Scientist: The target is prefoldin subunit 4 from Paramecium, possibly just one domain of it: MKFTSTDNIEVDRQDQQKINSFSRFNLQYHELIRLNQARKDELTRLSDGKDEMELMEDDEKIPYKFGDSFVRVSVEKARTLIDEQVVQIKKQFEEDTKKIEETLKQMNNLKAKLYAKFGSQINLDDE

The starting design is a nanobody: QVQLQESGGGLVQAGGSLRLSCAASGNTSSIIGMGWYRQAPGKEREFVAAITVVDITHYADSVKGRFTISRDNAKNTVYLQMNSLKPEDTAVYYCASNFGSYWGQGTQVTVSS

In silico complex, binder last:
């Protein structure tokens, strides 16, 4: 958030509140993007894990991560656990995508109001 | 930083079809979705379609059933297949990533009667 050095338009309390709200929404937007990027990476890791198991027998035992621990499970059980994780991760991705869209709408609304008052004297773009 | 390059715009008669492409480069690992917006002269930019990296799609009501968005996972490219085009579809079409974080320069689509 940057102002140019001019004396033409004063920033009042309501303007400062809009600027603060925009900053909070901008942080939330970037946090949600990061969460969904991490979910994208996790889905890739799970897919790679399933591909590695295709050459194994269903009853073969492999280490599977539960929280901070590893438990030996059958390949058949591991595939089932991976499929369940994929469903949950995609659900979370969709929910936070909706929040991203809502957050951008709020940011754009605030941006429009601030640019209408301050014009080129304010820059709300990301660095 | 993400760079977006649109292609495939042009002049087409009503009832015809066009396929737009948008290729992303730069920090493409940051992309979780891509989409299309359009702006006709004297109008505000409006949403057309979007697709996420988990293949969830969204469409504006005005284009449902006529337009299809898709992506090529390996090439960081999205496509907009536009069928049954109408004169009111005439606009500059912009590619956007992450719901408007980055924008392309736009490609003109003109639908003649």
């Amino acid at each position: 958030m940057k102002f140019t050095s001019t004396d033409n338009i004063e920033v009042d309390r309501q303007d400062q509140q809009k600027i603060n709200s925009f900053s909070r929404f901008n942080l939330q937007y970037h946090e949600l993007i990061r969460l969904n990027q991490a979910r994208k990476d996790e889905l890739t890791r799970l897919s790679d894990g399933k591909d590695e198991m295709e050459l194994m027998e269903d009853d073969e035992k492999i280490p599977y991560k539960f929280g901070d621990s590893f438990v030996r499970v059958s390949v058949e059980k591991a595939r089932t656990l991976i499929d369940e994780q994929v469903v949950q991760i995609k659900k979370q991705f969709e929910e936070d995508t909706k929040k991203i869209e809502e957050t951008l709408k709020q940011m754009n609304n605030l941006k429009a109001k601030l640019y209408a008052k301050f014009g080129s004297q304010i820059n709300l773009d990301d660095e | 930083q993400v760079q977006l390059q649109e292609s495939g715009g042009g002049l087409v008669q009503a009832g015809g079809s066009l396929r737009l492409s948008c290729a992303a480069s730069g920090n493409t690992s940051s992309i979780i979705g891509m989409g299309w917006y359009r702006q006709a002269p004297g109008k505000e930019r409006e949403f057309v379609a979007a697709i996420t990296v988990v293949d969830i799609t969204h469409y504006a009501d005005s284009v449902k059933g006529r337009f299809t968005i898709s992506r090529d996972n390996a090439k960081n490219t999205v496509y907009l297949q536009m069928n049954s085009l109408k004169p009111e579809d005439t606009a500059v079409y912009y590619c956007a990533s992450n719901f408007g974080s980055y924008w392309g320069q736009g490609t003109q689509v003109t639908v003649s009667s």

How does it sit?

Colleague: The structures and binding outcomes here are all predictions, with no measurements behind them. Numbering runs sequentially along each chain, not by an antibody scheme.

The nanobody lies against a helical surface. In CDR1, S30 and I31 make backbone hydrogen bonds to the target's Q37 and K40, while I32 rests on target I33, N36 and Q37. In CDR2, T52, V53 and V54 gather around target F93, and I56 meets target E94. In CDR3, F99 lies across target T97, I100, E101 and L104, while N98 and S101 hydrogen-bond to target Y29.

Scientist: What does I31→P in CDR1 do?

Colleague: It is predicted to destabilize the complex greatly. I31 has a backbone hydrogen bond to target K40, whereas the mutant cannot be placed reliably. Proline restricts the backbone and may distort this loop.

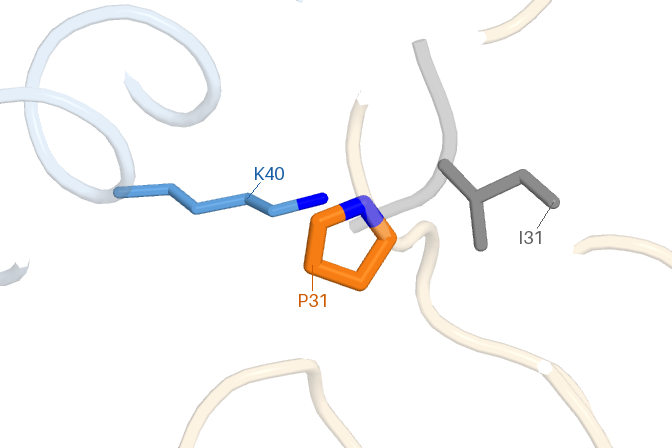
I31→P is overlaid on the earlier pose near target K40, with the old side chain gray, the new one orange and the target blue. Only one of the repeated predictions is pictured each time, with dashes for its possible hydrogen bonds; the text counts only contacts that most of the models share.

Scientist: And S101→W, in CDR3?

Colleague: That scores above the start and becomes the best design so far. Serine offers a hydrogen bond to target Y29, while tryptophan spreads over target Y29, H30, L104, M107 and D126. Covering this partly hydrophobic patch probably outweighs the lost bond.

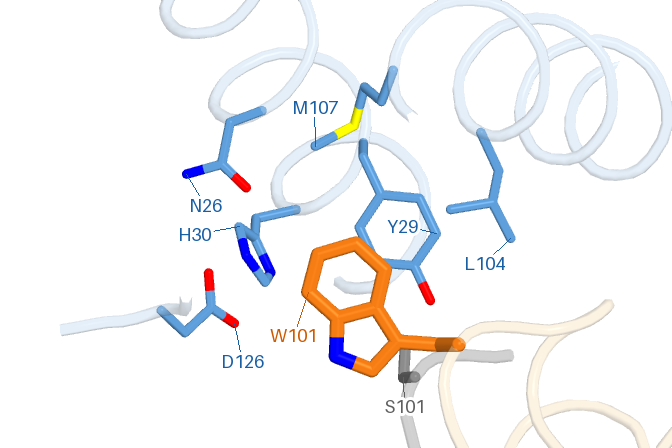
S101→W is shown with target N26, Y29, H30, L104, M107 and D126.

Scientist: Keeping W101, what about S30→M in CDR1?

Colleague: Predicted binding is about the same, so serine stays. The backbone hydrogen bond to target Q37 gives way to glancing contact with target I33 and Q37. Methionine apparently finds little surface to cover.

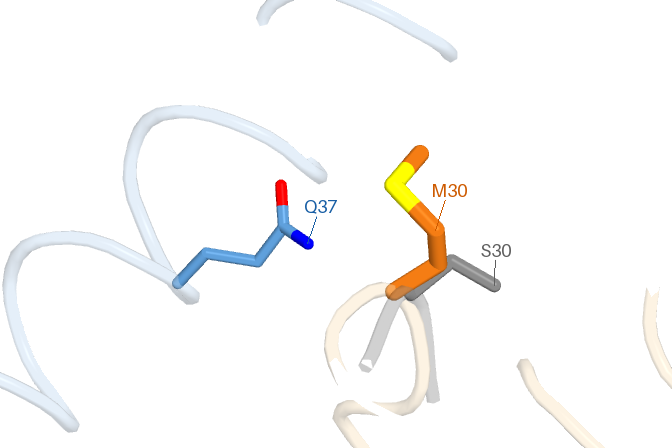
S30→M is shown beside target Q37.

Scientist: How does N98→L in CDR3 fare?

Colleague: It is predicted to be harmful. Asparagine rests against target I33, but leucine only grazes target T97. Neighbors shift too: binder F99 trades target T97 for L104, and binder I32 loses target N36. The mutation seems to disturb how the loops sit.

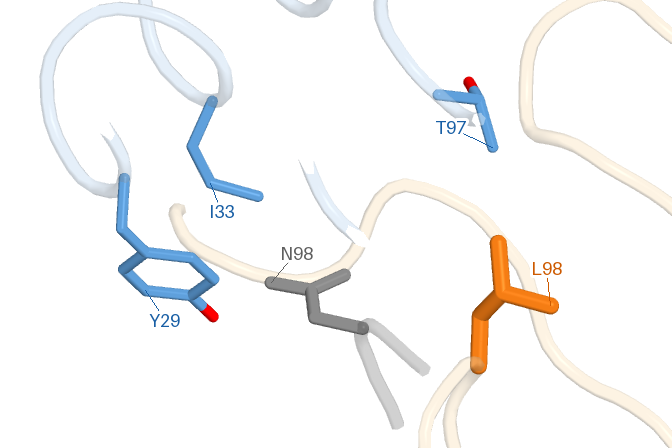
N98→L is shown with target Y29, I33 and T97.

Scientist: Suppose V53→H in CDR2 comes with F99→S and W101→R in CDR3.

Colleague: Predicted binding is far weaker, and no dependable arrangement emerges. The original side chains cover target F93, I100 and L104, among others. Polar replacements plausibly suit those surfaces poorly, though no single mutation can be blamed.

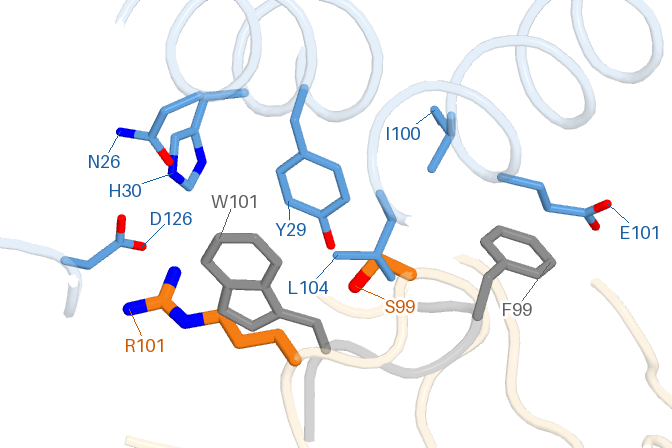
W101→R and F99→S are overlaid on the earlier pose near target Y29, H30, I100 and L104.

Scientist: What about N98→Y?

Colleague: It scores far below the best design so far. Asparagine touches target I33, while the mutant's placement is uncertain. There may be too little room for a bulky ring, or the loop may rely on asparagine for its shape.

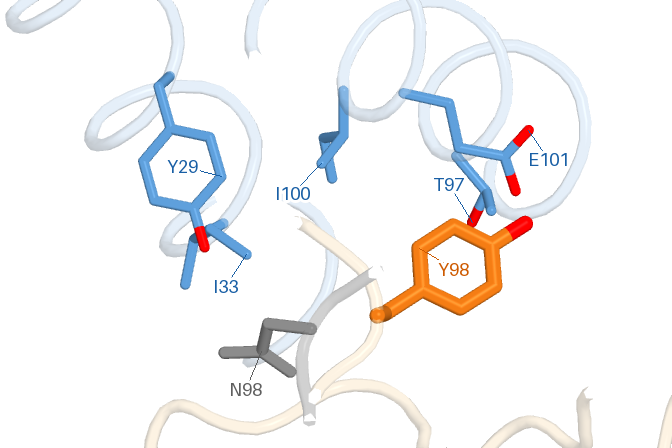
N98→Y is overlaid on the earlier pose near target Y29, I33, T97 and I100.

Scientist: And V53→Q on its own?

Colleague: This is predicted to destabilize the complex. Valine contacts target K40 and F93, and glutamine keeps only K40. Binder S30 and I32 also lose their contacts with target Q37. A longer polar side chain may fit poorly here and unsettle neighboring CDR1.

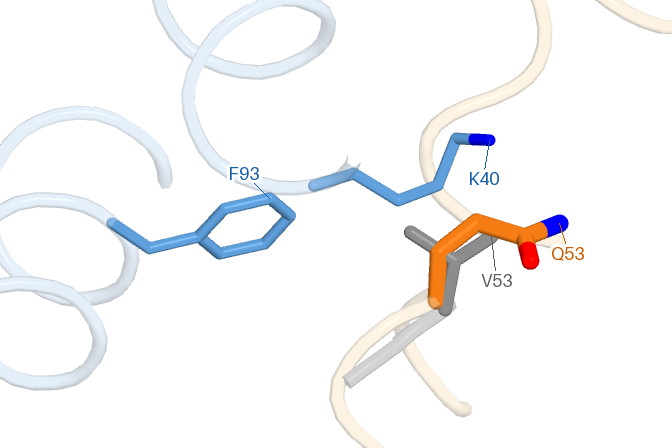
V53→Q is shown with target K40 and F93.

Scientist: What happens with S29→L in CDR1, plus F99→L and W101→Q?

Colleague: Together they are predicted to be very harmful, leaving no trustworthy placement. S29 only brushes target Q37, but the two aromatic residues cover a broad area including target Y29, I100 and L104. Losing both rings may be the cost, although the effects cannot be separated.

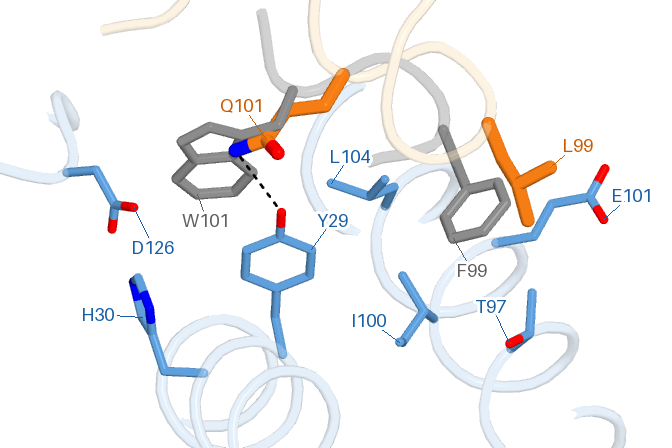
W101→Q and F99→L are shown with target Y29, T97, I100 and L104.

Scientist: Does I56→V in CDR2 matter?

Colleague: It is predicted to be harmless, with no clear gain, so isoleucine stays. Both side chains lean on target E94, which suggests that the extra carbon contributes little.

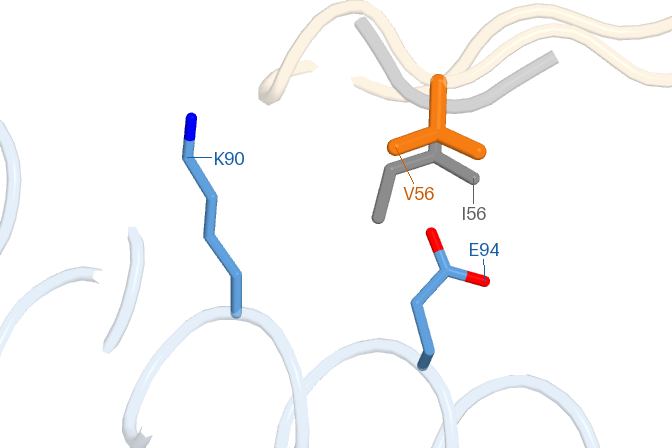
I56→V is shown with target K90 and E94.

Scientist: How about G100→P in CDR3?

Colleague: That mutant scores far below the best design so far. Glycine only skims target L104, so lost contact hardly explains why the mutant has no reliable position. The loop may need a backbone shape that glycine allows and proline forbids.

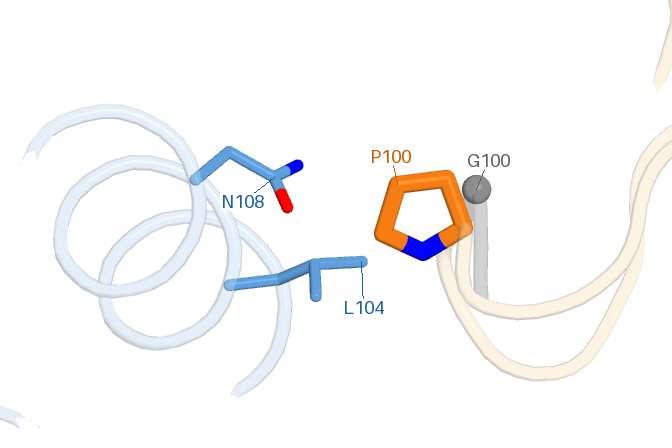
G100→P is overlaid on the earlier pose near target L104 and N108.

Scientist: Take I32→P in CDR1 with V54→I and H58→K in CDR2.

Colleague: The combination is predicted to destabilize the complex severely. Beforehand, I32 lies on target I33, N36 and Q37, V54 meets target L43 and F93, and H58 just reaches target E94. The new contacts are uncertain. Proline could deform CDR1, but this mutant does not isolate it.

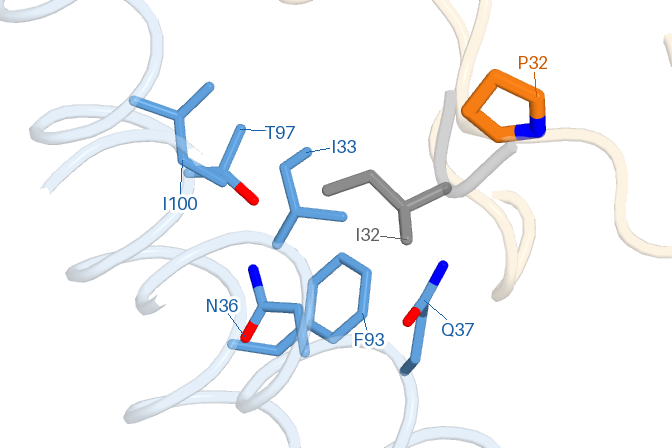
I32→P is overlaid on the earlier pose near target I33, N36 and Q37.

Scientist: What does V53→A do?

Colleague: It scores about level, and valine stays. Alanine keeps target K40 and loses F93, while binder I31 gains a backbone hydrogen bond to that lysine. Glutamine also loses target F93, so that loss alone is unlikely to explain its penalty.

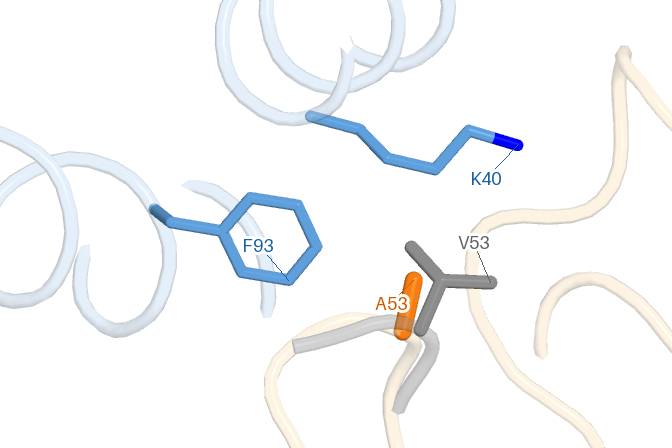
V53→A is shown with target K40 and F93.

Scientist: And I32→Y alone?

Colleague: Predicted binding is much weaker. Isoleucine fits against target I33, N36 and Q37, whereas with tyrosine the nanobody finds no convincing seat. The larger ring is probably hard to accommodate against the helices.

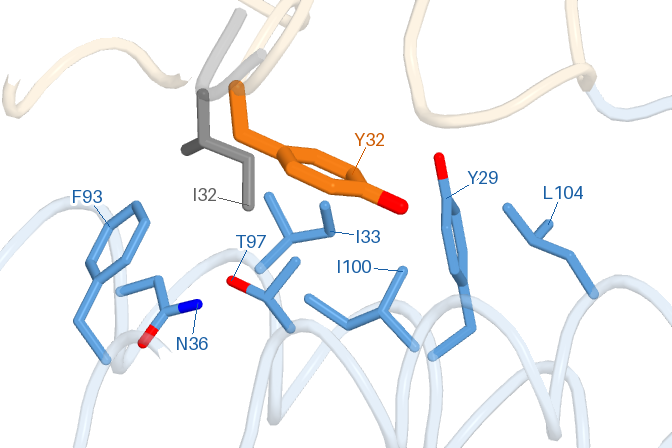
I32→Y is shown with target I33, N36, F93, T97 and I100.

Scientist: What about V54→I by itself?

Colleague: It is predicted to stabilize the complex, and joins W101 in the best design so far. Isoleucine keeps valine's contacts with target L43 and F93 and also reaches K90. Its extra carbon probably lies along the hydrocarbon part of that lysine.

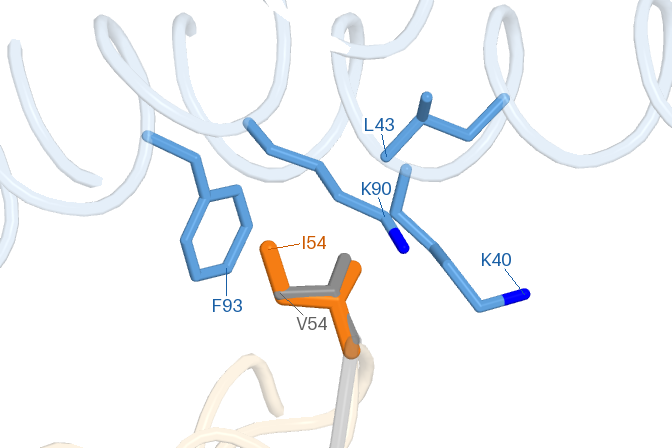
V54→I is shown with target K40, L43, K90 and F93.

Scientist: With I54 in place, how does S30→M fare?

Colleague: Predicted binding is again essentially unchanged, and serine stays. This time both residues make the backbone hydrogen bond to target Q37, an interaction that need not depend on the side chain.

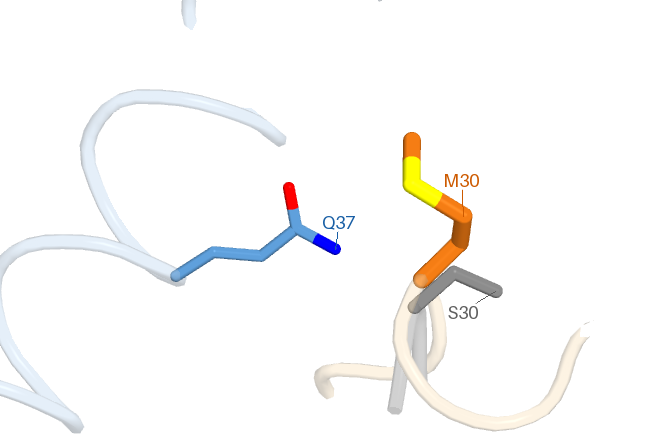
S30→M is shown next to target Q37.

Scientist: What about I32→L, I54→V and W101→S together?

Colleague: They score far below the best design so far, and the binding geometry is unresolved. Two of them undo earlier gains, at target K90 and around target Y29 and L104. Whether leucine also fits worse against target I33, N36 and Q37 cannot be told.

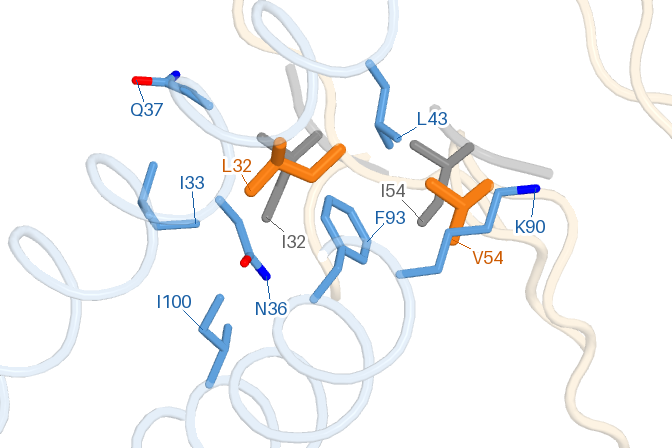
I32→L and I54→V are shown with target I33, N36, L43, K90 and F93.

Scientist: And S29→A, V53→I and W101→M?

Colleague: This set is predicted to be helpful, and all three carry forward. Position 29 goes from brushing target Q37 to a backbone hydrogen bond with it. I53 keeps target K40 and F93. M101 retains target Y29, L104 and D126 but gives up H30 and M107.

Elsewhere, binder H58 gains a hydrogen bond to target E94, while binder S30 and I32 lose target Q37. The nanobody's framework R71 comes near target K40, a potentially repulsive pairing. A small reseating may explain the net gain, but no one mutation can take the credit.

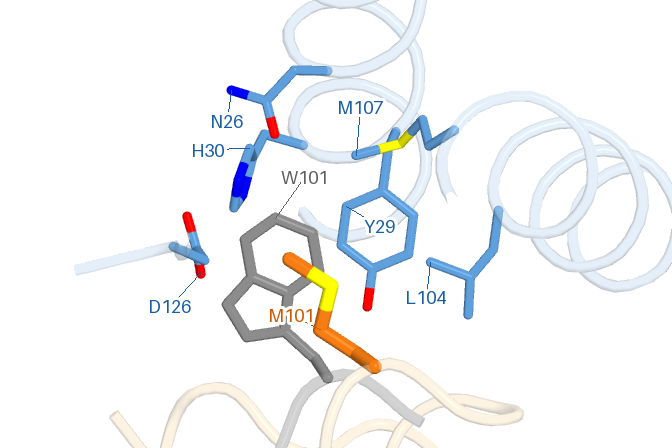
W101→M is shown with target Y29, H30, L104, M107 and D126.

Scientist: From there, what do I56→N, N98→G and M101→L do?

Colleague: Predicted binding is far weaker, so they are not kept. N56 replaces packing against target E94 with a hydrogen bond, while binder H58 loses its own bond to that glutamate. G98 leaves target I33 and only grazes L104. L101 has just a light touch on target Y29, without methionine's contacts to L104 and D126. Thinner CDR3 packing is a plausible cause, though the mutations are not separated.

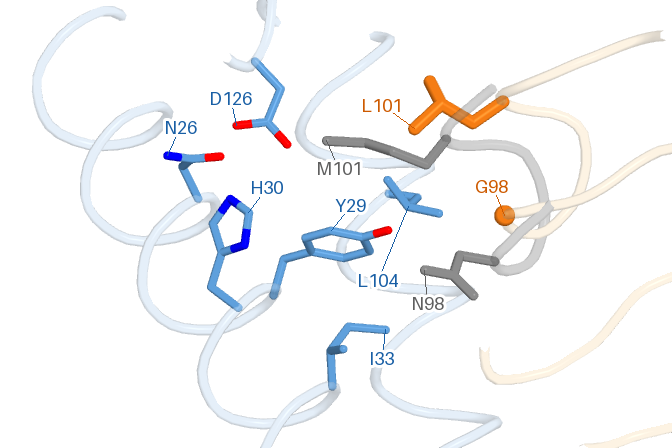
M101→L and N98→G are shown with target Y29, I33, L104 and D126.

Scientist: Which design is best overall?

Colleague: The one carrying S29→A, V53→I, V54→I and S101→M relative to the start. It scores far above the starting design, and its interface is predicted with confidence.

Its sequence is: QVQLQESGGGLVQAGGSLRLSCAASGNTASIIGMGWYRQAPGKEREFVAAITIIDITHYADSVKGRFTISRDNAKNTVYLQMNSLKPEDTAVYYCASNFGMYWGQGTQVTVSS

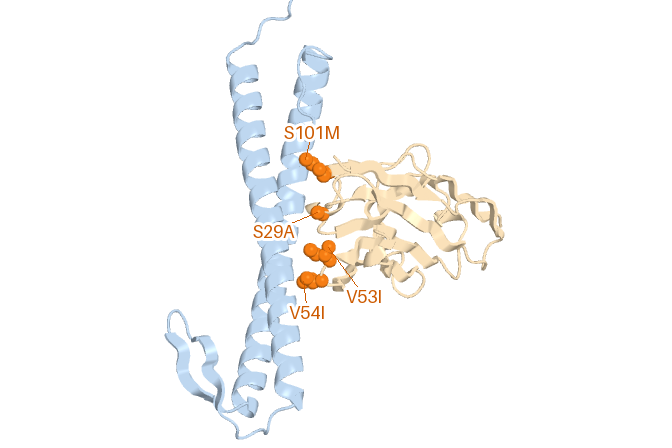
The whole final complex is shown with the target pale blue, the binder pale orange and the side chains that differ from the start as orange spheres.

Scientist: So what does this target want from a binder?

Colleague: The predictions favor hydrophobic side chains of suitable size along its helices. In CDR2, binder T52, I53 and I54 surround target F93. Isoleucine is favored over valine at 54, where it also reaches target K90. Position 53 accepts small or branched nonpolar residues, and 56 takes isoleucine or valine.

In CDR3, they favor a large nonpolar residue at 101, against target Y29 and L104. Tryptophan helps on its own, and methionine is supported as part of a combination. Binder F99 covers target T97, I100 and E101, and appears worth keeping, although it is never changed alone. Binder I32 and N98 both meet target I33 and are best left as they are.

Hydrogen bonds complete the modelled interface, from binder A29 to target Q37, binder H58 to target E94, and binder Y102 to target D126.

On the binder, the predictions disfavor proline at 31 or 100, tyrosine at 32, leucine or tyrosine at 98, glutamine at 53, and combinations that strip nonpolar bulk from 99 and 101. Added size seems to pay only where there is both room for it and target surface to cover.